Client: The target is a DUF3846 domain-containing protein from Bacillota: MERYAIIIKTDGVCVLLHCYPGDCLSLEEMQKIVEGHIEAVPTALAQGWSQEPGVGLALIVNEEGKLQNLPVNQTATDLSAAYNDVIVGNAILLGTTDEDFIGLTERAAQNIMKKWELGVC

The starting minibinder is: SNEPGSGRRRMRIPVDAPAERALALQRRTKKLVIQLSPEVSVTIDLEEAIPRGDTFELVATVSYTGISEDEARALAEKAAASLAEILN

Folding the sequences together gives this model.
């Protein structure tokens, strides 16, 4: 099964990135994309989310992004609105299990991208 | 046409990034989306990345709504440049 991450860049570009060769992006890849060490934050998209049993949804961001003066990511901030937090820098949307991250299925990733095309938060 | 509307065009999109990135981009990137508003978007379904000297081009199907074809091309070029930053 092919797995995907959704990269949300600060300029509004969203990228459907194939997780290759594994089930997810490596820690090194995630750190490169967000330009620092990672943390997972909640997302409003997780409400009612279901792709597989035991798999949740998280938004991965630079844990020190504000200290690094990274630019505001309005798209990612809108996804975190239920938690009243401002997201800075590039963000990554991935699935979560109890102890790890996992890429999204193609169907799940396409459904999220479609919601964005229709302007639904 | 330069009038706002919807369309779907196969395009060649130049990317100002090292040509060595073309294969990795082709393997790793499936789609890019720019959502400007609920009614205005550009979606780029990547087909191929072709080295061109020191840089490369993307061959992609570009689908757009709420803008002209010329505007969609310009946004696709912007999205491609944004993608190159991820590959650094």
């Amino acid at each position: 099964m092919e797995r995907y991450a959704i990269i949300i860049k600060t300029d509004g570009v969203c990228v459907l990135l194939h997780c290759y060769p594994g089930d997810c992006l490596s820690l090194e890849e995630m750190q490169k994309i967000v330009e620092g060490h990672i943390e997972a934050v909640p997302t409003a998209l997780a409400q009612g989310w279901s792709q597989e049993p035991g798999v949740g949804l998280a938004l991965i961001v630079n844990e020190e992004g504000k200290l690094q003066n990274l630019p505001v990511n309005q798209t990612a901030t809108d996804l975190s609105a239920a938690y009243n937090d401002v997201i800075v820098g590039n963000a990554i949307l991935l699935g979560t299990t109890d102890e790890d991250f996992i890429g999204l299925t193609e169907r799940a990733a396409q459904n999220i991208m479609k919601k964005w095309e229709l302007g639904v938060c | 046409s330069n009038e706002p509307g919807s369309g779907r065009r196969r395009m060649r999109i130049p990317v100002d990034a090292p040509a060595e990135r073309a294969l990795a981009l082709q393997r790793r990137t499936k789609k890019l989306v720019i959502q400007l508003s609920p009614e205005v978007s550009v979606t780029i379904d990547l087909e191929e990345a072709i080295p061109r000297g020191d840089t490369f081009e993307l061959v992609a199907t570009v689908s757009y709504t709420g803008i002209s074809e010329d505007e969609a091309r310009a946004l696709a070029e912007k999205a491609a440049a944004s993608l190159a930053e991820i590959l650094n």

Consultant: All structures and binding outcomes here are computed, with none measured.

Client: What does K31H do in the first round?

Consultant: It is predicted to weaken binding. On the binder's second strand, histidine keeps the backbone pairing with target L16 and adds packing against target M113, but loses lysine's hydrogen bond to target Q110. Lysine's longer reach probably suits this spot.

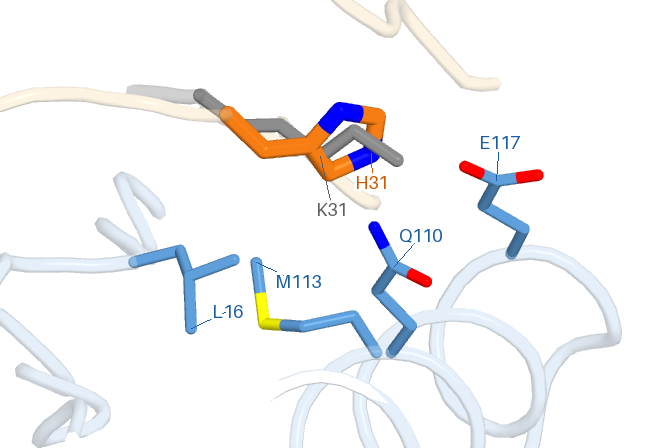
K31H near target L16, Q110 and M113, with the old side chain gray, the new one orange and target residues blue. Throughout, dashed lines are the polar contacts of just the one model drawn; some don't hold up in repeat predictions, and the text doesn't count them.

Client: And S82A, on the binder's second helix?

Consultant: That scores far below the parent, still the starting design. Without the hydroxyl, the hydrogen bond to target D11 goes. The pose also shifts, undoing the pairing of binder K31 and V33 with target L16 and C14, so serine may help position the whole binder.

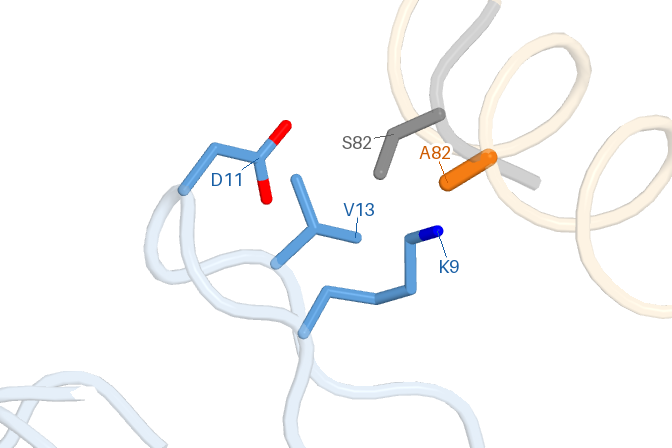
S82A beside target K9, D11 and V13.

Client: How does R28Q/Q35Y fare?

Consultant: The pair is predicted to bind worse. On the binder's first helix, Q28 keeps its backbone pairing with target H18 but lacks arginine's additional bond to that backbone and its salt bridge to target E29. On the second strand, Y35 still lies against target W116 and E117 and adds a hydrogen bond to the M113 backbone. Losing arginine is the likelier cost, though neither change is isolated.

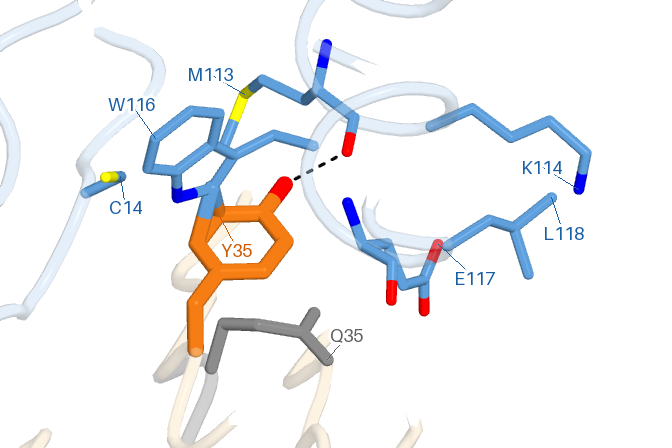
Q35Y among target M113, W116 and E117.

Client: What about L32F, on the second strand?

Consultant: It is predicted to be damaging. Phenylalanine rests against target V15 just as leucine does, while binder S82 trades its hydrogen bond with target D11 for one with K9, and binder Q35 stops packing against target E117. The larger ring may nudge its surroundings.

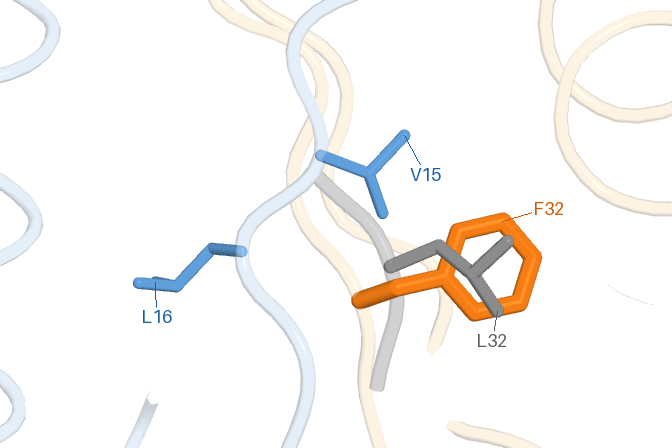
L32F near target V15 and L16, with the old binder laid onto the new pose.

Client: Suppose we take Q35H/S82G/I86K?

Consultant: This variant is predicted to bind far more weakly, and it cannot be placed reliably on the target. It replaces the glutamine against target W116 and E117, removes the serine hydroxyl, and puts a charge where binder I86 nestles against target I7, K9 and I33. Any of these could contribute.

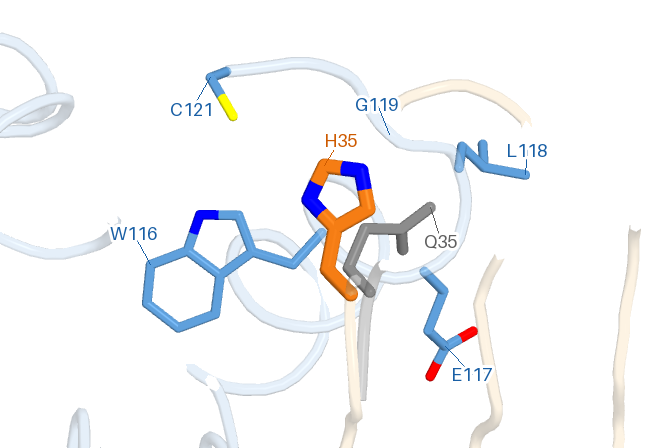
Q35H near target W116, E117 and L118.

Client: And K30E/L83F?

Consultant: Together they are predicted to be tolerated, scoring level with the parent, which stays. On the second strand, E30 turns a salt bridge with target E106 into a meeting of like charges, but keeps the pairing with target L16 and gains a hydrogen bond to target Y4. On the second helix, F83 retains leucine's contact with target V15. Gains and losses may cancel.

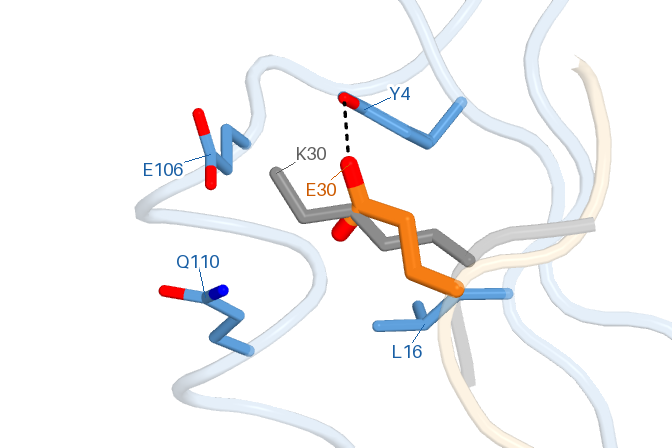
K30E with target Y4, L16 and E106.

Client: What happens with R28E?

Consultant: Binding is predicted to weaken sharply, and no dependable pose emerges. An acid replaces the arginine that pairs with target E29, so repulsion is a plausible cause.

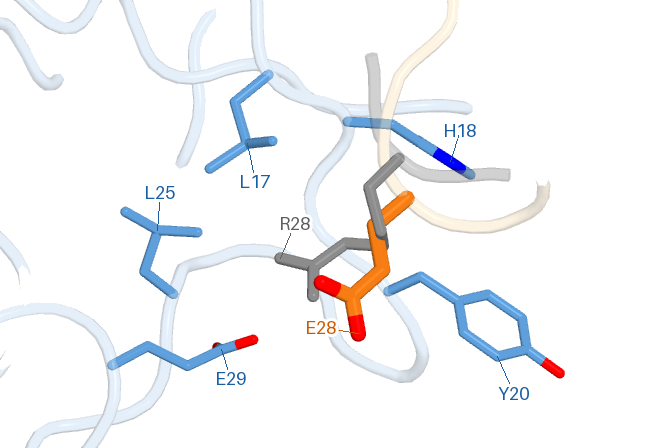
R28E near target H18, Y20 and E29.

Client: How about K30Y?

Consultant: It scores below the parent. Tyrosine leans on target L17, giving up lysine's contacts with target Y4 and E106 and the backbone pairing with L16. Binder R28 also loses its pairing with target H18. The ring seems to disturb an alignment that flexible lysine and glutamate both allow.

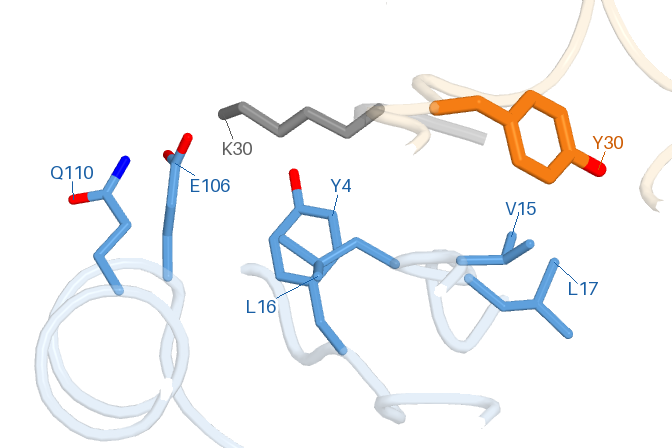
K30Y among target Y4, L16, L17 and E106.

Client: What comes of L32A/A60G/S63R?

Consultant: The trio is predicted to strengthen binding and becomes the parent. Binder A32 only grazes target V13, C14 and V15, while G60 and R63, on the fourth strand, make no lasting target contact. Binder T43 gains packing against target E117. Less bulk at 32 might let the strands settle together, but no single change can take the credit.

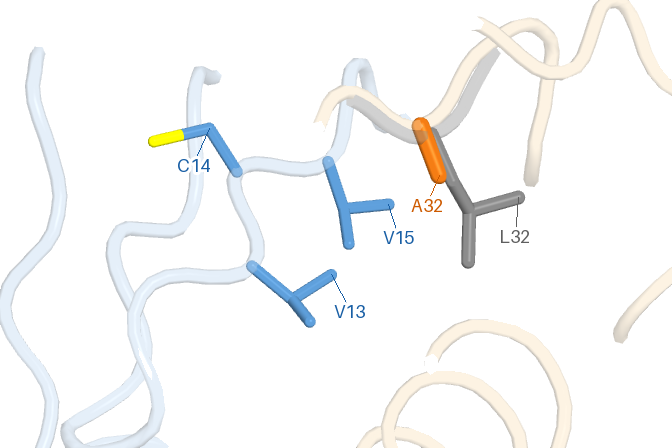
L32A opposite target V13, C14 and V15.

Client: And L36A on that parent?

Consultant: It is predicted to be advantageous and is carried forward. Neither side chain at this second-strand position holds a target contact, so the effect is presumably indirect. Binder R28 now rests on target Y20 and binder S41 bonds to the backbone of target E117, although binder Q35 stops packing against E117.

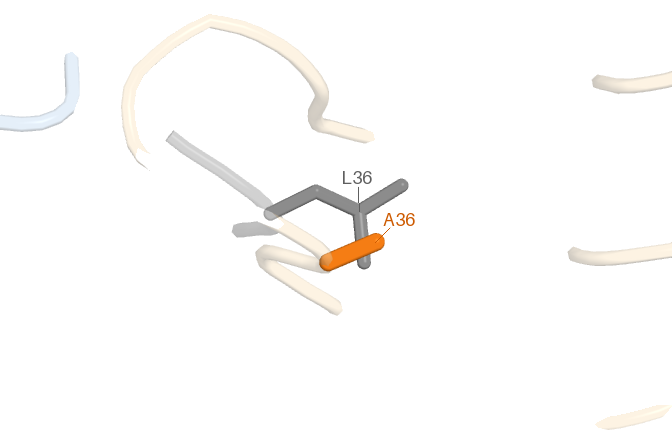
L36A, with no target residue close enough to draw.

Client: What does L83F do by itself?

Consultant: It scores far below the parent. Phenylalanine presses on target V15, which leucine only brushes in this parent, but binder K31 loses its hydrogen bond to target Q110. These contacts hardly explain so large a drop. The earlier tolerance may depend on K30E or on that round's parent.

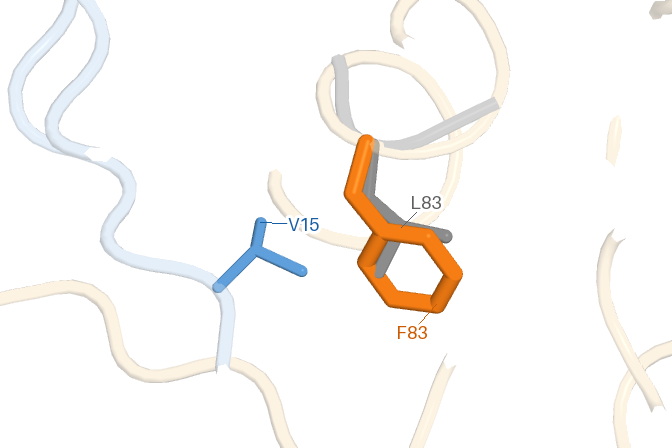
L83F beside target V15.

Client: And T43K, on the third strand?

Consultant: It is predicted to bind much worse. Lysine forms a salt bridge with target E117 in place of threonine's hydrogen bond and packing. Elsewhere, binder K30 loses target Y4 and its pairing with L16, and binder R28 leaves target Y20. The longer side chain may gain its charge pair at the expense of the overall fit.

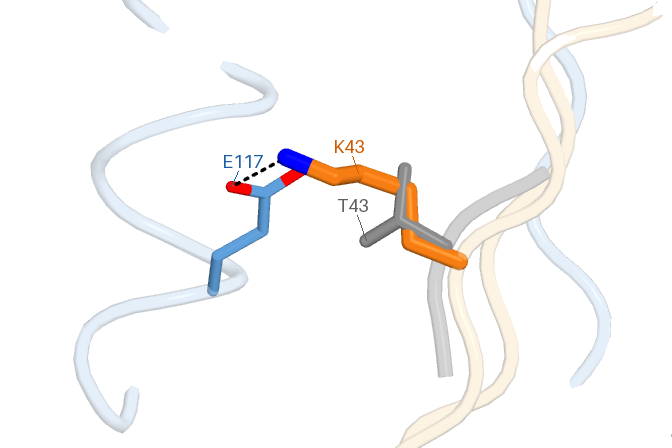
T43K beside target E117.

Client: How does S82A fare on the present parent?

Consultant: Again it is predicted to be severely damaging. Alanine still sits against target K9 and V13, but the hydrogen bonds to K9 and D11 vanish. Seeing this in both backgrounds suggests that serine's polar bonding matters.

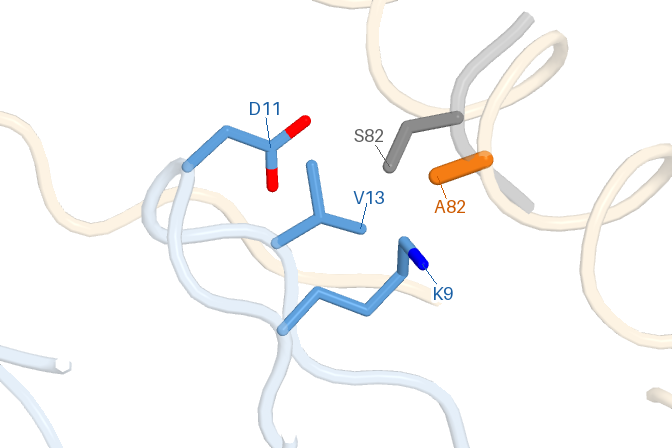
S82A with target K9, D11 and V13.

Client: What about R28I/T43N/L87E?

Consultant: That combination is predicted to weaken binding greatly. Binder I28 merely skims target L16, L17 and H18, without arginine's hydrogen bonds, Y20 packing or E29 salt bridge. Binder N43 keeps a hydrogen bond to target E117 but not the packing, and E87, on the second helix, abandons leucine's contact with target L17. The blame cannot be divided, though the losses at 28 look heaviest.

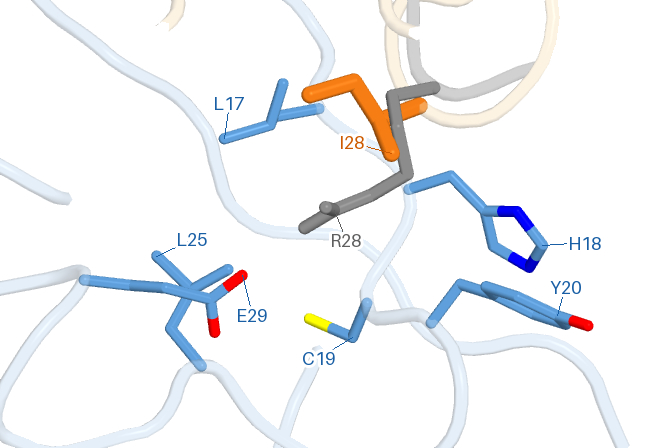
R28I near target H18, Y20 and E29.

Client: And A32K?

Consultant: It scores far below the parent, with no trustworthy placement on the target. Binder A32 lies close to target V13, C14, V15 and M113, a largely nonpolar patch that probably cannot accommodate a long, charged side chain.

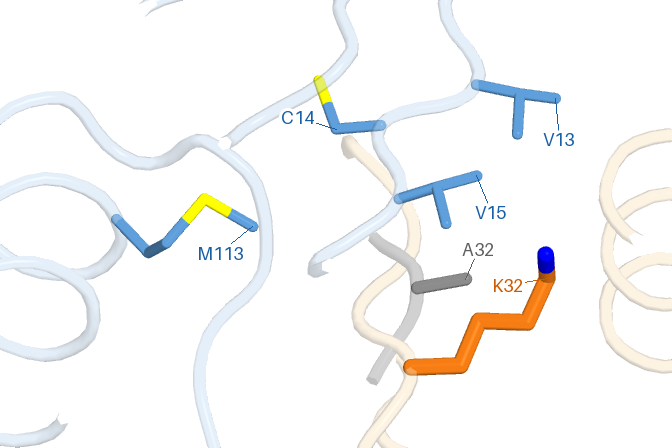
A32K facing target V13, C14, V15 and M113.

Client: What does T29I/I34L give?

Consultant: The pair is predicted to bind more tightly and becomes the parent. In the loop before the second strand, I29 settles onto target V15, which threonine scarcely reaches. On the strand, L34 keeps target V13 and adds G12. Binder A79 and I86 lose contact with target V13 and I7, respectively. Better nonpolar fit is a reasonable explanation, though either change could be responsible.

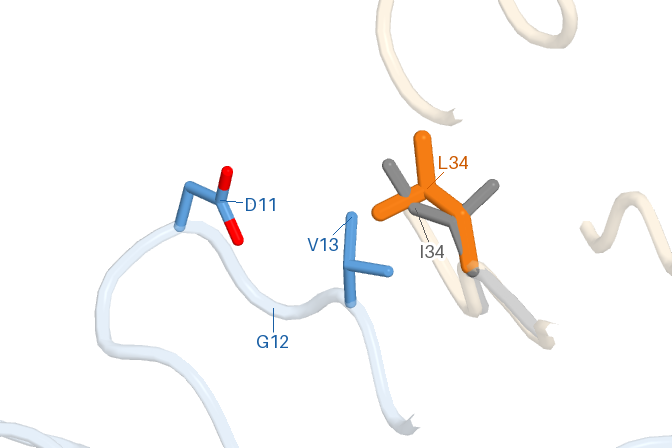
I34L beside target D11, G12 and V13.

Client: How does R28L/K30E/T43R come out?

Consultant: It is predicted to bind far worse, and its pose is too uncertain to read. It removes the arginine serving target H18, Y20 and E29, reverses the charge beside target Y4, and lengthens the side chain at target E117. Earlier rounds cast most suspicion on binder positions 28 and 43.

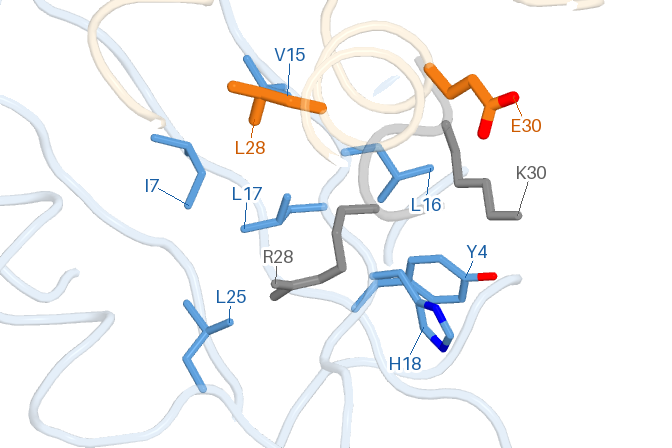
R28L and K30E near target Y4, L16 and H18, with the variant laid onto the earlier design's pose.

Client: And R63S/E85D?

Consultant: Predicted binding is essentially unchanged, so the parent stays. Binder R63, which in this parent forms a salt bridge with target E117, gives way to a serine with no stable contact. On the second helix, D85 preserves glutamate's salt bridge to target K9. The bridge from 63 appears dispensable, at least in this pairing.

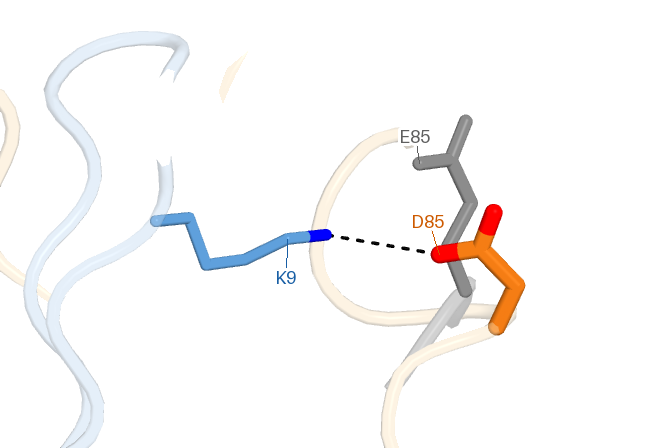
E85D beside target K9.

Client: Which design is best overall?

Consultant: The one carrying T29I/L32A/I34L/L36A/A60G/S63R. It scores far above the start, and its interface is predicted with confidence: SNEPGSGRRRMRIPVDAPAERALALQRRIKKAVLQASPEVSVTIDLEEAIPRGDTFELVGTVRYTGISEDEARALAEKAAASLAEILN

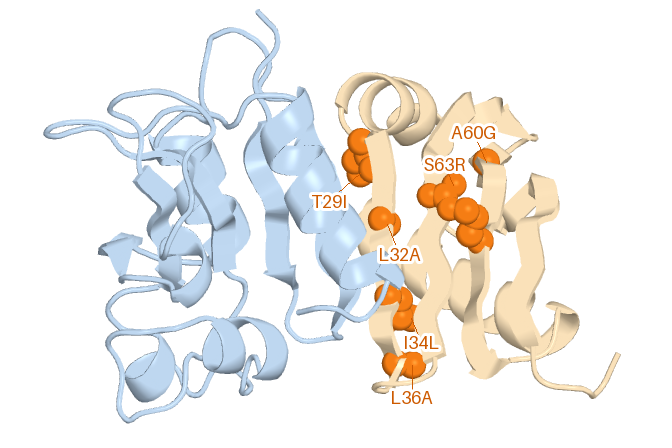
The final complex, with the target pale blue, the binder pale orange and side chains that differ from the start as orange spheres.

Client: So what does this target want from a binder?

Consultant: The predictions favor backbone pairing from binder positions 28, 30, 31 and 33 to target H18, L16 and C14. Arginine suits 28, reaching target H18, Y20 and E29, and lysine suits 31, reaching Q110. Position 30 seems to prefer a flexible side chain.

They also favor nonpolar side chains of moderate size at binder 29, 34, 83 and 86, over target V13 and V15, with V33 against target M113 and W116. The best design has alanine at 32 and 36. Serine at 82 bonds to target K9 and D11, an acid at 85 pairs with K9, and compact threonine at 43 fits against target E117.

The predictions argue against replacing binder R28 or S82, rings at 30, 32 or 83, lysine at 32, and long basic side chains at 43, even when one offers a new salt bridge.